User: The target is a dihydroneopterin aldolase/epimerase domain-containing protein from candidate-phyla bacteria.

Target sequence: MLTISGIKLYTNIGISEEERKEKREIDADVSIDADNFVDLKEVYSLIKDTVEGSAYTLIEDVAKRLLSVLVDVYKPNTLTVKVRKPNPPIGGRVDYIECELVYRGDTKTPNL

Starting nanobody, numbered sequentially along the chain: EVQLVESGGGLVQAGGSLRLSCVASGIDIDSRAMAWYRQPPGNERDWVATIYRKNRQYADSVKGRFTVSRDNAKNTLYLQMNSLEPEDTATYYCWDIRNEIWGQGTLVTVSS

Backbone model:
């Protein structure tokens, strides 16, 4: 099991076009369980390229895209992706909101 | 404009070898997660191999017989296919995982 926690990412994210004009900080954790050796440096680079190379509406969209790309590249037994948005505009004081997605590659073939 | 063009397919006897090529334009293949798929006649596309940086993944049916590689100077992805079997008969496609772009395909026919 390999886990990369607290990945700082800067991407154009927001519901409105105006919000998406500037890069904003989001955080991610990725846990990957694969049969083959997994290089941390490669996984980190792929996460950065995927997230910082596009614009997104919601953190759920980021999490879905990361899950899809990491599954396609690494063919893992399990994969957990958590994406967090700090200081969310929800009318109260919270540290962040989070989307968590889990992939299990038991006997399923990924849909590509 | 991203384009992927496969070549190198043909007719080969069982036990023989072929090397497929996929020339990319509009992307730098060095930094991209790429895959080979194949579609046997009358069947769905099946995953064959994936390459990202140092990571190589192979379908169980081709492990030990096929090798994926790339030549960054030519912006070309390769699939070396050895010990070919009639079951390897298919149209072979390259696939850009991030952009979700397919090539046109190249036909491989393996005779008994």
């Amino acid at each position: 099991m390999l886990t990369i926690s607290g990945i700082k990412l800067y991407t154009n994210i927001g519901i409105s076009e105006e919000e998406r004009k500037e890069k904003r900080e989001i955080d991610a954790d990725v846990s990957i369980d694969a049969d083959n050796f997994v290089d941390l440096k490669e996984v980190y680079s792929l996460i950065k390229d995927t997230v910082e190379g596009s614009a997104y509406t919601l953190i759920e969209d980021v999490a879905k895209r990361l899950l899809s790309v990491l599954v396609d590249v690494y063919k893992p037994n399990t994969l957990t992706v958590k994406v967090r948005k700090p200081n969310p505009p929800i009318g109260g004081r919270v540290d962040y909101i989070e989307c968590e997605l889990v992939y299990r590659g038991d006997t399923k073939t990924p849909n590509l | 404009e991203v384009q992927l063009v496969e070549s190198g397919g043909g007719l080969v006897q069982a036990g023989g070898s072929l090397r497929l090529s996929c020339v990319a334009s509009g992307i730098d293949i060095d930094s991209r997660a790429m895959a080979w798929y194949r579609q046997p006649p009358g069947n769905e596309r099946d995953w064959v191999a994936t390459i990202y940086r140092k990571n190589r993944q192979y379908a169980d049916s081709v492990k030990g017989r096929f090798t994926v590689s790339r030549d960054n100077a030519k912006n070309t992805l390769y699939l070396q296919m050895n010990s070919l079997e009639p079951e390897d008969t298919a149209t072979y496609y390259c696939w850009d995982i991030r952009n979700e772009i397919w090539g046109q395909g190249t036909l491989v026919t393996v005779s008994s």

Expert: All structures and binding effects here are computed predictions, with no experimental measurements behind them.

User: The binder's Tyr52, in CDR2, rests against target Glu42, Leu46 and Val73 and hydrogen-bonds to the Leu46 backbone. If we make Tyr52Met, do we lose affinity?

Expert: Yes, predicted affinity falls sharply, and no reliable binding pose emerges. A flexible methionine probably cannot replace a broad ring against these helical target residues.

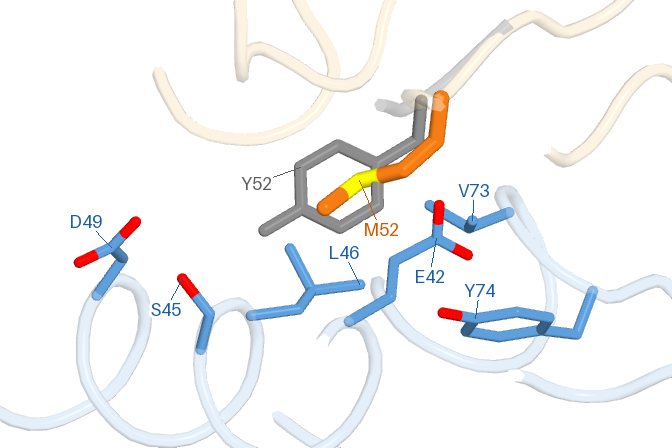
Tyr52Met near target Glu42, Leu46 and Val73, with the old side chain gray, the new one orange and target residues blue. In every panel, a dashed line is a polar contact in that particular model; some don't hold up in repeat predictions, and the text doesn't count them.

User: In CDR2, Thr50 touches target Val73, while Asn55 hydrogen-bonds to that residue's backbone and touches target Tyr74. Is Thr50Glu+Tyr52Arg+Asn55Phe a stronger or weaker binder than the parent, our best design so far?

Expert: Much weaker in the prediction, with no dependable pose. Two new charges may suit this largely nonpolar patch poorly, though the step isolates no single mutation.

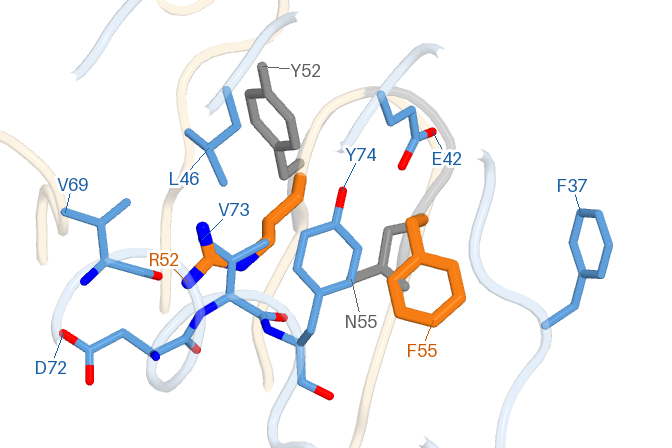
Tyr52Arg and Asn55Phe, overlaid on the parent's pose near target Glu42, Leu46, Val73 and Tyr74.

User: How does Tyr52Arg alone, replacing the ring beside target Leu46 and Val73, compare with the parent in affinity?

Expert: It is predicted to fall far short and cannot be placed confidently. Target Glu42 offers an opposite charge, but that apparently does not make up for the ring's packing.

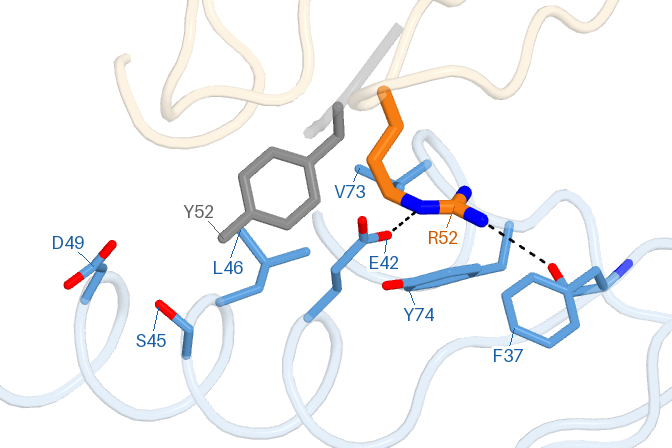
Tyr52Arg beside target Glu42, Leu46, Asp49 and Val73.

User: Would Asn55Thr, changing the contact with target Val73 and Tyr74, hurt the binder's grip?

Expert: No, it is predicted to improve it, and this variant becomes the parent. Thr55 gives up the bond to target Val73, still touches Tyr74, and hydrogen-bonds to Glu42 through both backbone and side chain. The binder's Gln57 also gains a bond to the target's Tyr74 backbone. Threonine probably fits because it offers a hydroxyl to the acid and a methyl for packing.

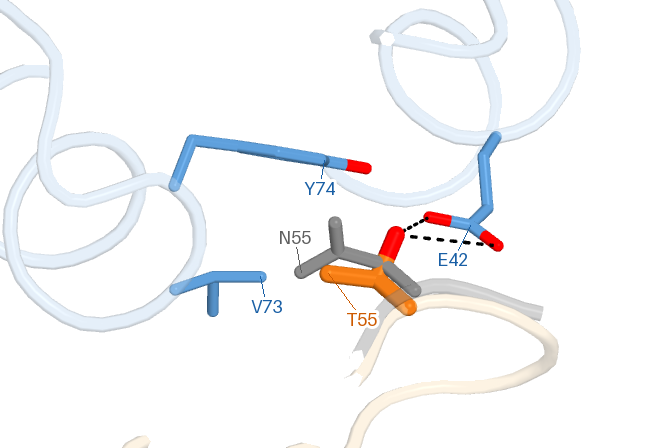
Asn55Thr with target Glu42, Val73 and Tyr74.

User: Ile29, in CDR1, has no lasting contact with the target. If we make Ile29Val, do we lose affinity?

Expert: No, predicted affinity stays about the same. Valine makes no lasting contact either, which may explain why trimming a carbon matters little. The parent keeps Ile29.

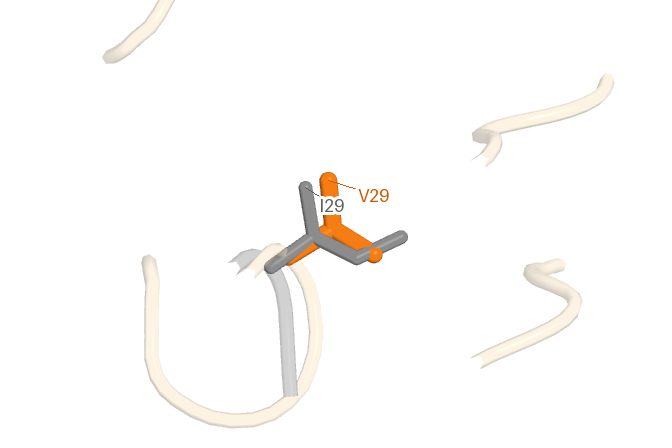
Ile29Val, with no target residue near enough to draw.

User: Ile97, in CDR3, touches target Asp72 and bonds through its backbone to target Arg65. Changing it along with the CDR2 tyrosine and threonine, is Tyr52Phe+Thr55Ser+Ile97Val stronger or weaker than the parent?

Expert: Weaker, as modelled. In the binder, Phe52 keeps the ring's packing partners, Ser55 holds target Glu42 but loses Tyr74, and Val97 keeps target Asp72 but loses Arg65. Binder Gln57 now touches target Tyr74 without bonding to it. Several small losses may be adding up.

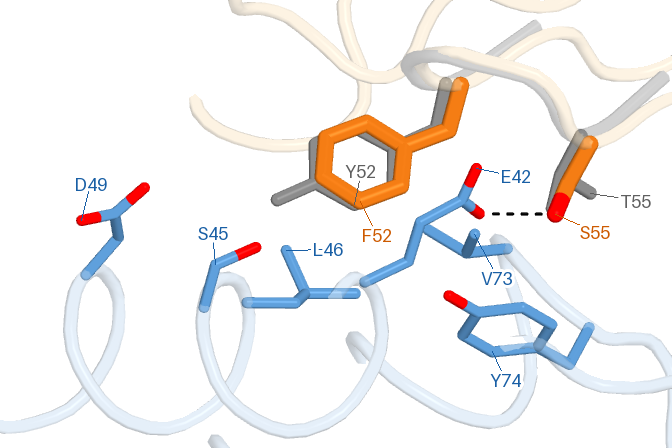
Tyr52Phe and Thr55Ser near target Glu42, Leu46, Val73 and Tyr74.

User: In CDR2, Arg53 leans on target Glu42, while Gln57 bonds to target Asn36 and Tyr74 and touches Lys75. How does Arg53Val+Gln57Asp+Ile97Asn, which also replaces the isoleucine by target Asp72, compare with the parent?

Expert: Its computed binding falls far short, with no trustworthy pose. Aspartate may be too short to preserve glutamine's bonds, but any of the three mutations could be responsible.

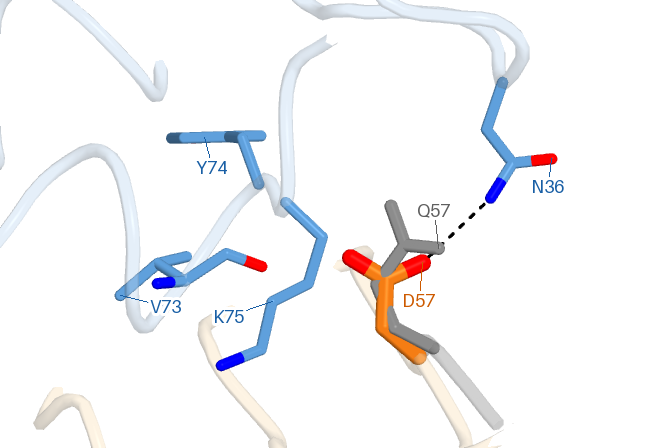
Gln57Asp beside target Asn36, Tyr74 and Lys75.

User: Arg98, in CDR3, bonds through its backbone to target Arg65. Would Tyr52Arg+Arg53Glu+Arg98Lys, which also changes two neighbors of target Glu42, hurt the grip?

Expert: Yes, predicted binding weakens greatly, and no clear pose remains. Tyr52Arg is already damaging alone, and a glutamate beside target Glu42 may add repulsion.

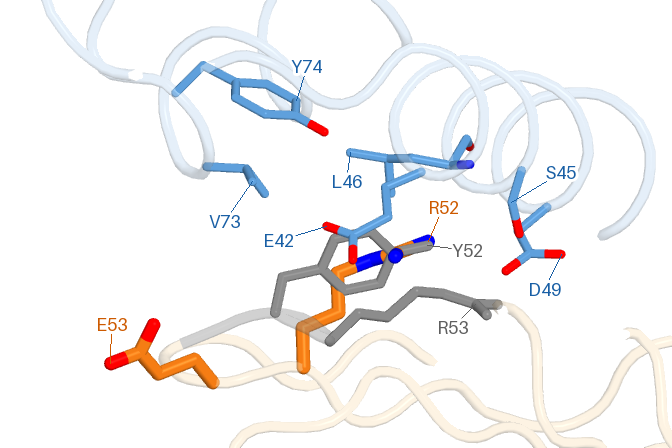
Tyr52Arg and Arg53Glu near target Glu42, Leu46 and Asp49.

User: Binder Tyr52, Arg53 and Thr55 all contact target Glu42. If we make Tyr52Phe+Arg53Lys+Thr55Val, do we lose affinity?

Expert: Yes, computed affinity falls. The phenylalanine and lysine keep their predecessors' contacts, and the valine still touches target Tyr74, but both bonds from that position to Glu42 disappear. Losing threonine's hydroxyl is a plausible cause, although the other mutations may contribute.

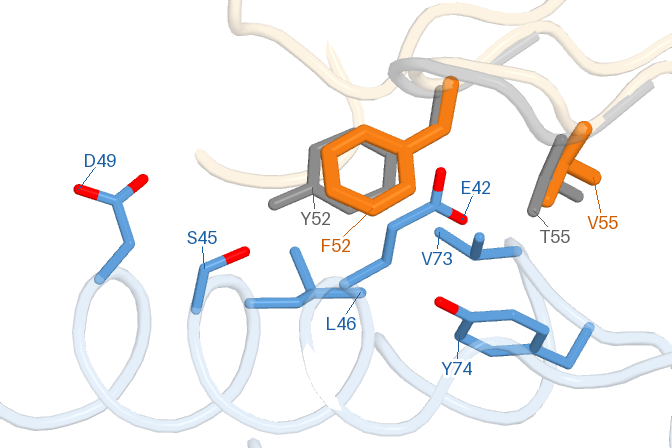
Tyr52Phe and Thr55Val with target Glu42, Leu46, Val73 and Tyr74.

User: Tyr52Trp enlarges the ring lying against target Glu42, Leu46 and Val73. Is that variant stronger or weaker than the parent?

Expert: Weaker, by prediction. Tryptophan touches target Ser45, Leu46 and Val73 and bonds to the Glu42 backbone. Binder Thr50 gains a bond to the target's Asp72 backbone, while binder Gln57 loses its bond to target Tyr74. The larger ring seems to shift the surrounding fit at a net cost.

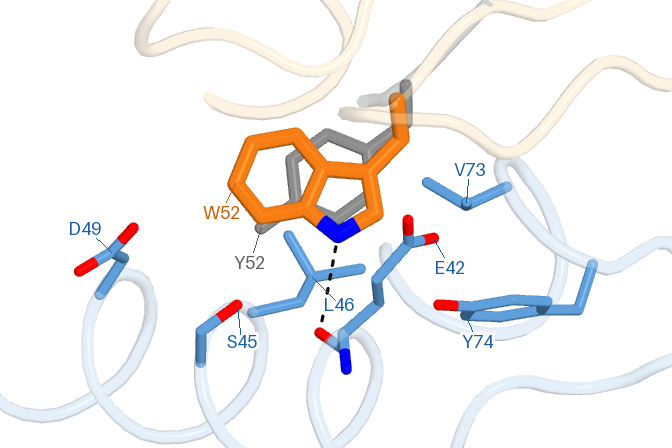
Tyr52Trp among target Glu42, Ser45, Leu46 and Val73.

User: How does Tyr52Asp, which puts an acid in place of that same ring, compare with the parent?

Expert: It falls far short in predicted affinity and has no convincing pose. Aspartate probably sacrifices packing while bringing negative charge close to target Glu42 and Asp49.

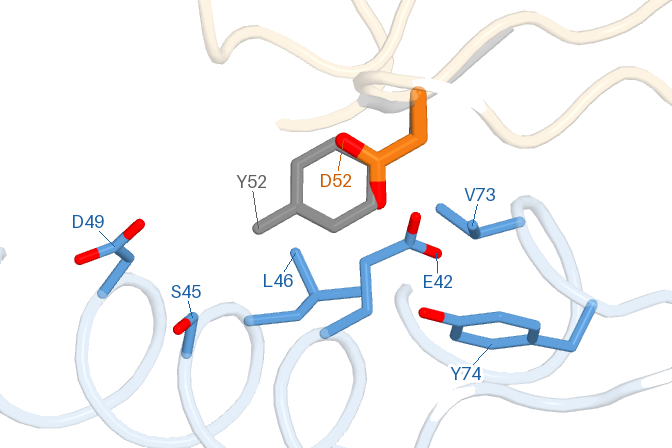
Tyr52Asp, overlaid on the parent's pose near target Glu42, Leu46 and Asp49.

User: Would Tyr52Ile+Arg53Met+Arg98Tyr hurt the grip? It replaces two residues touching target Glu42 and one bonded to target Arg65.

Expert: Yes, binding is expected to weaken greatly. The isoleucine touches target Glu42, Val73 and Tyr74 but misses Leu46. The methionine meets target Lys41 and Glu42, and the new tyrosine adds target Asp49 and Thr50. Meanwhile, binder Thr55 loses target Tyr74, and binder Gln57 loses both hydrogen bonds. The new contacts may come at the expense of CDR2's seating.

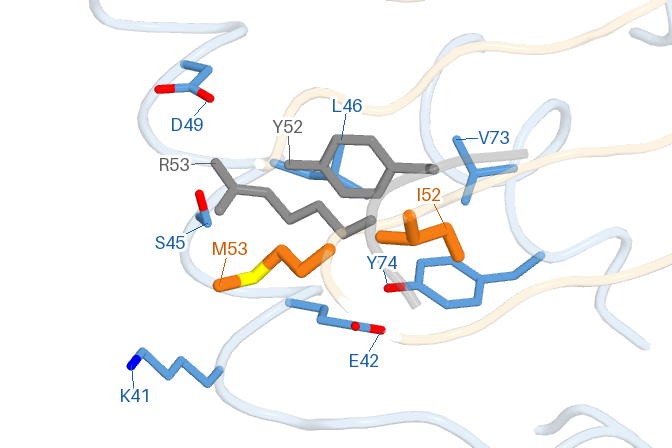
Tyr52Ile and Arg53Met near target Lys41, Glu42, Leu46 and Val73.

User: If we make Tyr52Trp+Ile97Ala+Arg98Gln, changing the ring by target Leu46 and the CDR3 pair bonded to target Arg65, do we lose affinity?

Expert: Yes, modelled affinity drops. The tryptophan contacts target Glu42, Ser45, Leu46 and Asp49 but leaves Val73, and the alanine only grazes target Val69 and Asp72. The glutamine reaches target Leu46 and Val69 and bonds to target Thr50, while framework Tyr37 bonds to target Lys75. Binder Thr55 loses its packing with target Tyr74, and binder Gln57 its bond there. The losses apparently outweigh the gains.

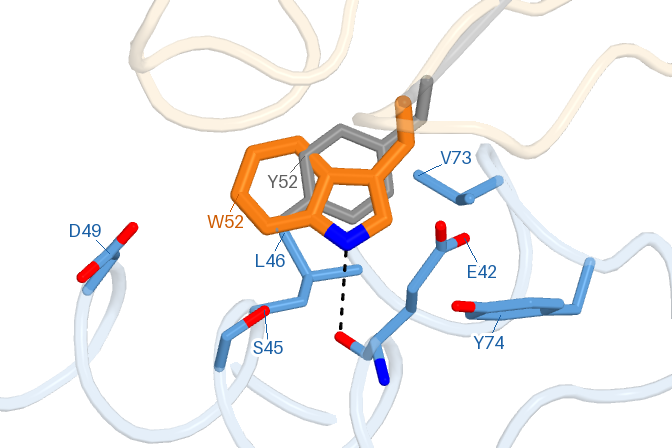
Tyr52Trp beside target Glu42, Ser45, Leu46 and Asp49.

User: Tyr52Gly removes the side chain spanning target Glu42, Leu46 and Val73. Is it stronger or weaker than the parent?

Expert: Far weaker in the computation, with no settled pose. Glycine likely leaves the patch uncovered and may also loosen the loop.

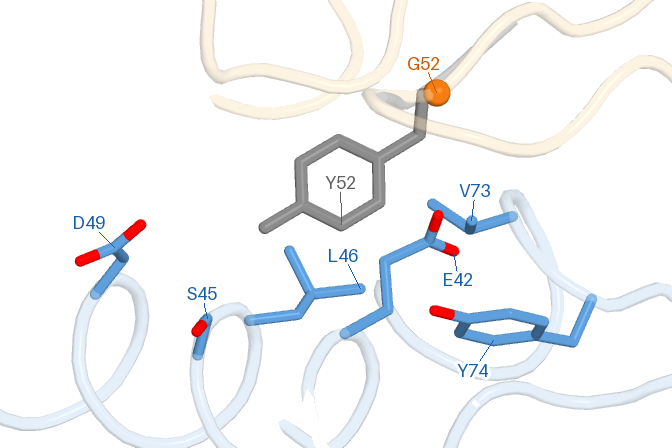
Tyr52Gly, overlaid on the parent's pose with target Glu42, Leu46 and Val73.

User: The binder's Thr50 sits against target Val73. How does Thr50Gln compare with the parent?

Expert: Its predicted affinity is far lower, and its placement is uncertain. A longer polar side chain may not fit where compact threonine meets the target's valine.

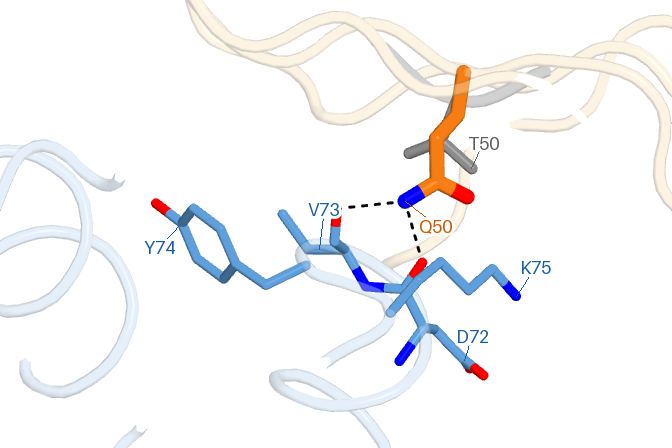
Thr50Gln near target Asp72, Val73 and Lys75.

User: Would Tyr52Ser, keeping a hydroxyl but dropping the ring against target Leu46 and Val73, hurt the grip?

Expert: Yes, modelled binding weakens severely, leaving no reliable pose. Serine is probably too small to cover the surface that tyrosine does.

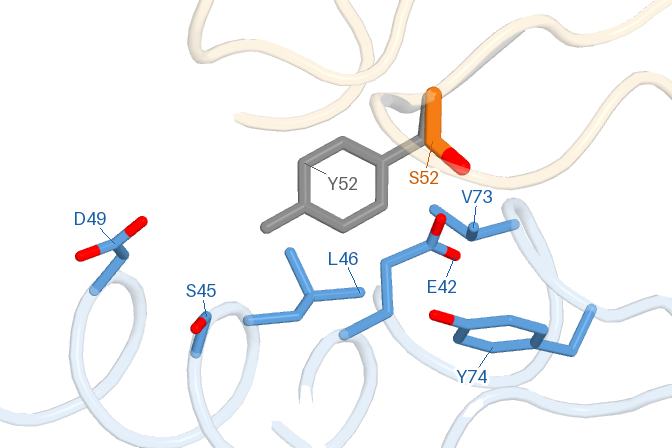
Tyr52Ser, overlaid on the parent's pose beside target Glu42, Leu46 and Val73.

User: The binder's Arg98 holds target Arg65 only through its backbone. If we make Arg98Val, do we lose affinity?

Expert: No, we gain predicted affinity, and this becomes the parent. The backbone bond survives, binder Ile97 picks up target Val69, and binder Thr50 bonds to the target's Asp72 backbone, though binder Thr55 loses its backbone bond to target Glu42. A compact, uncharged residue may let CDR3 settle more easily beside the positive target Arg65.

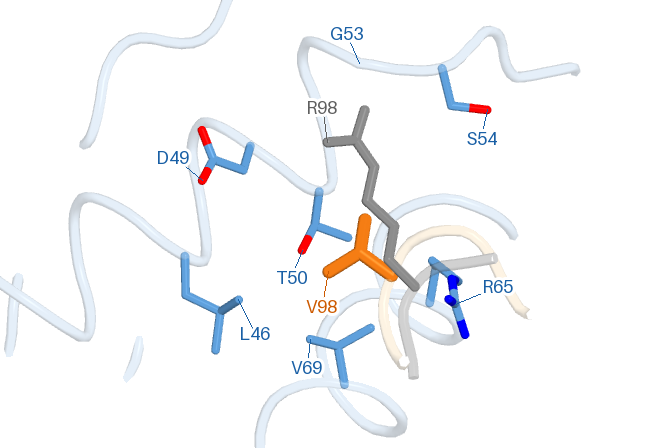
Arg98Val near target Leu46, Thr50, Arg65 and Val69.

User: With that backbone bond still the valine's only contact, is Val98Trp stronger or weaker than the parent?

Expert: Much weaker, as computed. Tryptophan keeps the bond and adds packing against target Asp49 and Thr50, so the contacts alone do not explain the drop. Its bulk may be awkward here.

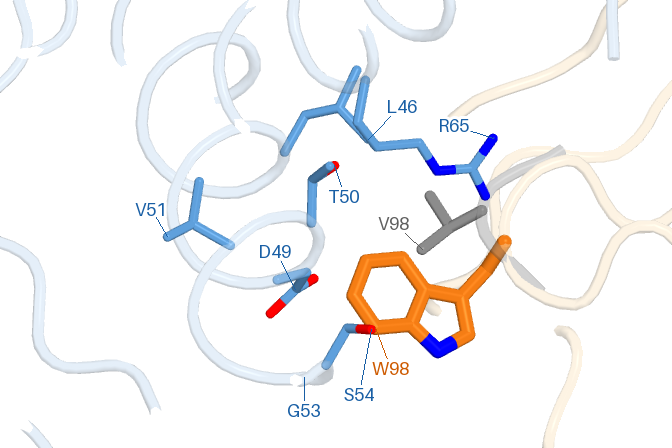
Val98Trp with target Asp49, Thr50 and Arg65.

User: Binder Thr50 touches target Val73 and bonds to the Asp72 backbone, while Arg32 in CDR1 and Arg56 in CDR2 make no persistent contact. How does Arg32Ser+Thr50Val+Arg56Leu compare with the parent?

Expert: It outperforms the parent in predicted affinity and is carried forward. The valine loses the hydrogen bond but stays against target Val73, and neither the serine nor the leucine steadily touches the target. A nonpolar residue of threonine's shape may suit that spot, but removing two positive charges could also matter, and this step cannot separate the effects.

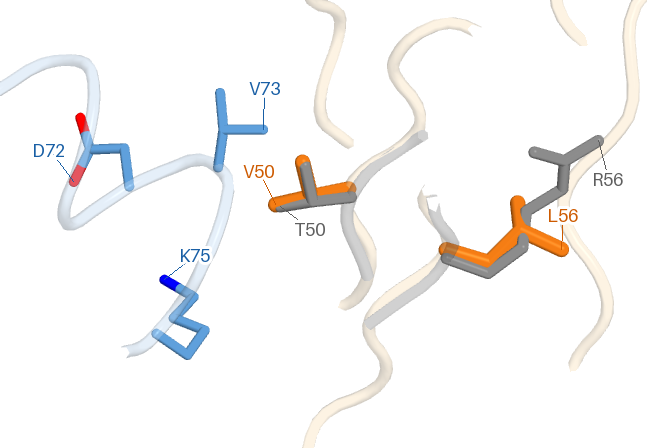
Thr50Val and Arg56Leu, shown with target Asp72, Val73 and Lys75.

User: Which design is best overall?

Expert: The one carrying Arg32Ser+Thr50Val+Asn55Thr+Arg56Leu+Arg98Val. It is predicted to bind far better than the starting nanobody, with a confidently modelled interface.

Its sequence: EVQLVESGGGLVQAGGSLRLSCVASGIDIDSSAMAWYRQPPGNERDWVAVIYRKTLQYADSVKGRFTVSRDNAKNTLYLQMNSLEPEDTATYYCWDIVNEIWGQGTLVTVSS

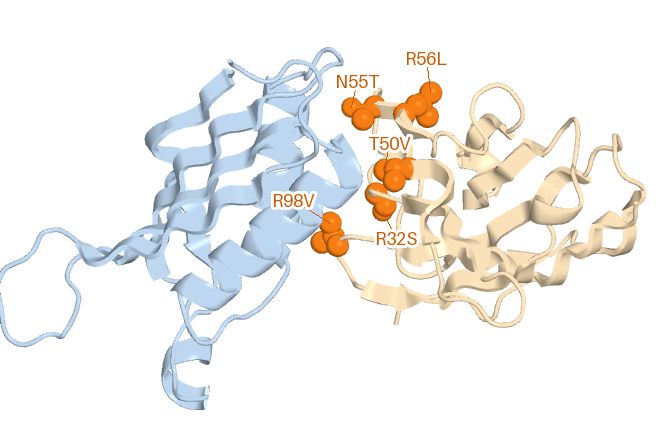
The whole final complex, with the target pale blue, the binder pale orange and side chains that differ from the start as orange spheres.

User: What does this target want from a binder?

Expert: In CDR2, the predictions favor tyrosine at position 52, covering target Glu42, Leu46 and Val73 and, in the final design, bonding to the Leu46 backbone. They favor threonine at binder position 55, bridging target Glu42 and Tyr74, and a small branched residue, valine or threonine, at binder position 50 against target Val73.

In CDR3, they favor compact valine at position 98 beside Ile97. Both bond through their backbones to target Arg65, and the isoleucine lies against target Val69, Asp72 and Val73.

Other modelled contacts are retained without being tested individually. Binder Glu100 forms a salt bridge with target Arg65, binder Arg53 and Lys54 meet target Glu42, binder Gln57 holds target Tyr74 and Lys75, and framework Trp47 also touches that lysine.

The predictions argue against replacing binder Tyr52, especially with anything nonaromatic, and against long polar side chains at binder position 50 or bulky rings at 98, even when those rings add contacts.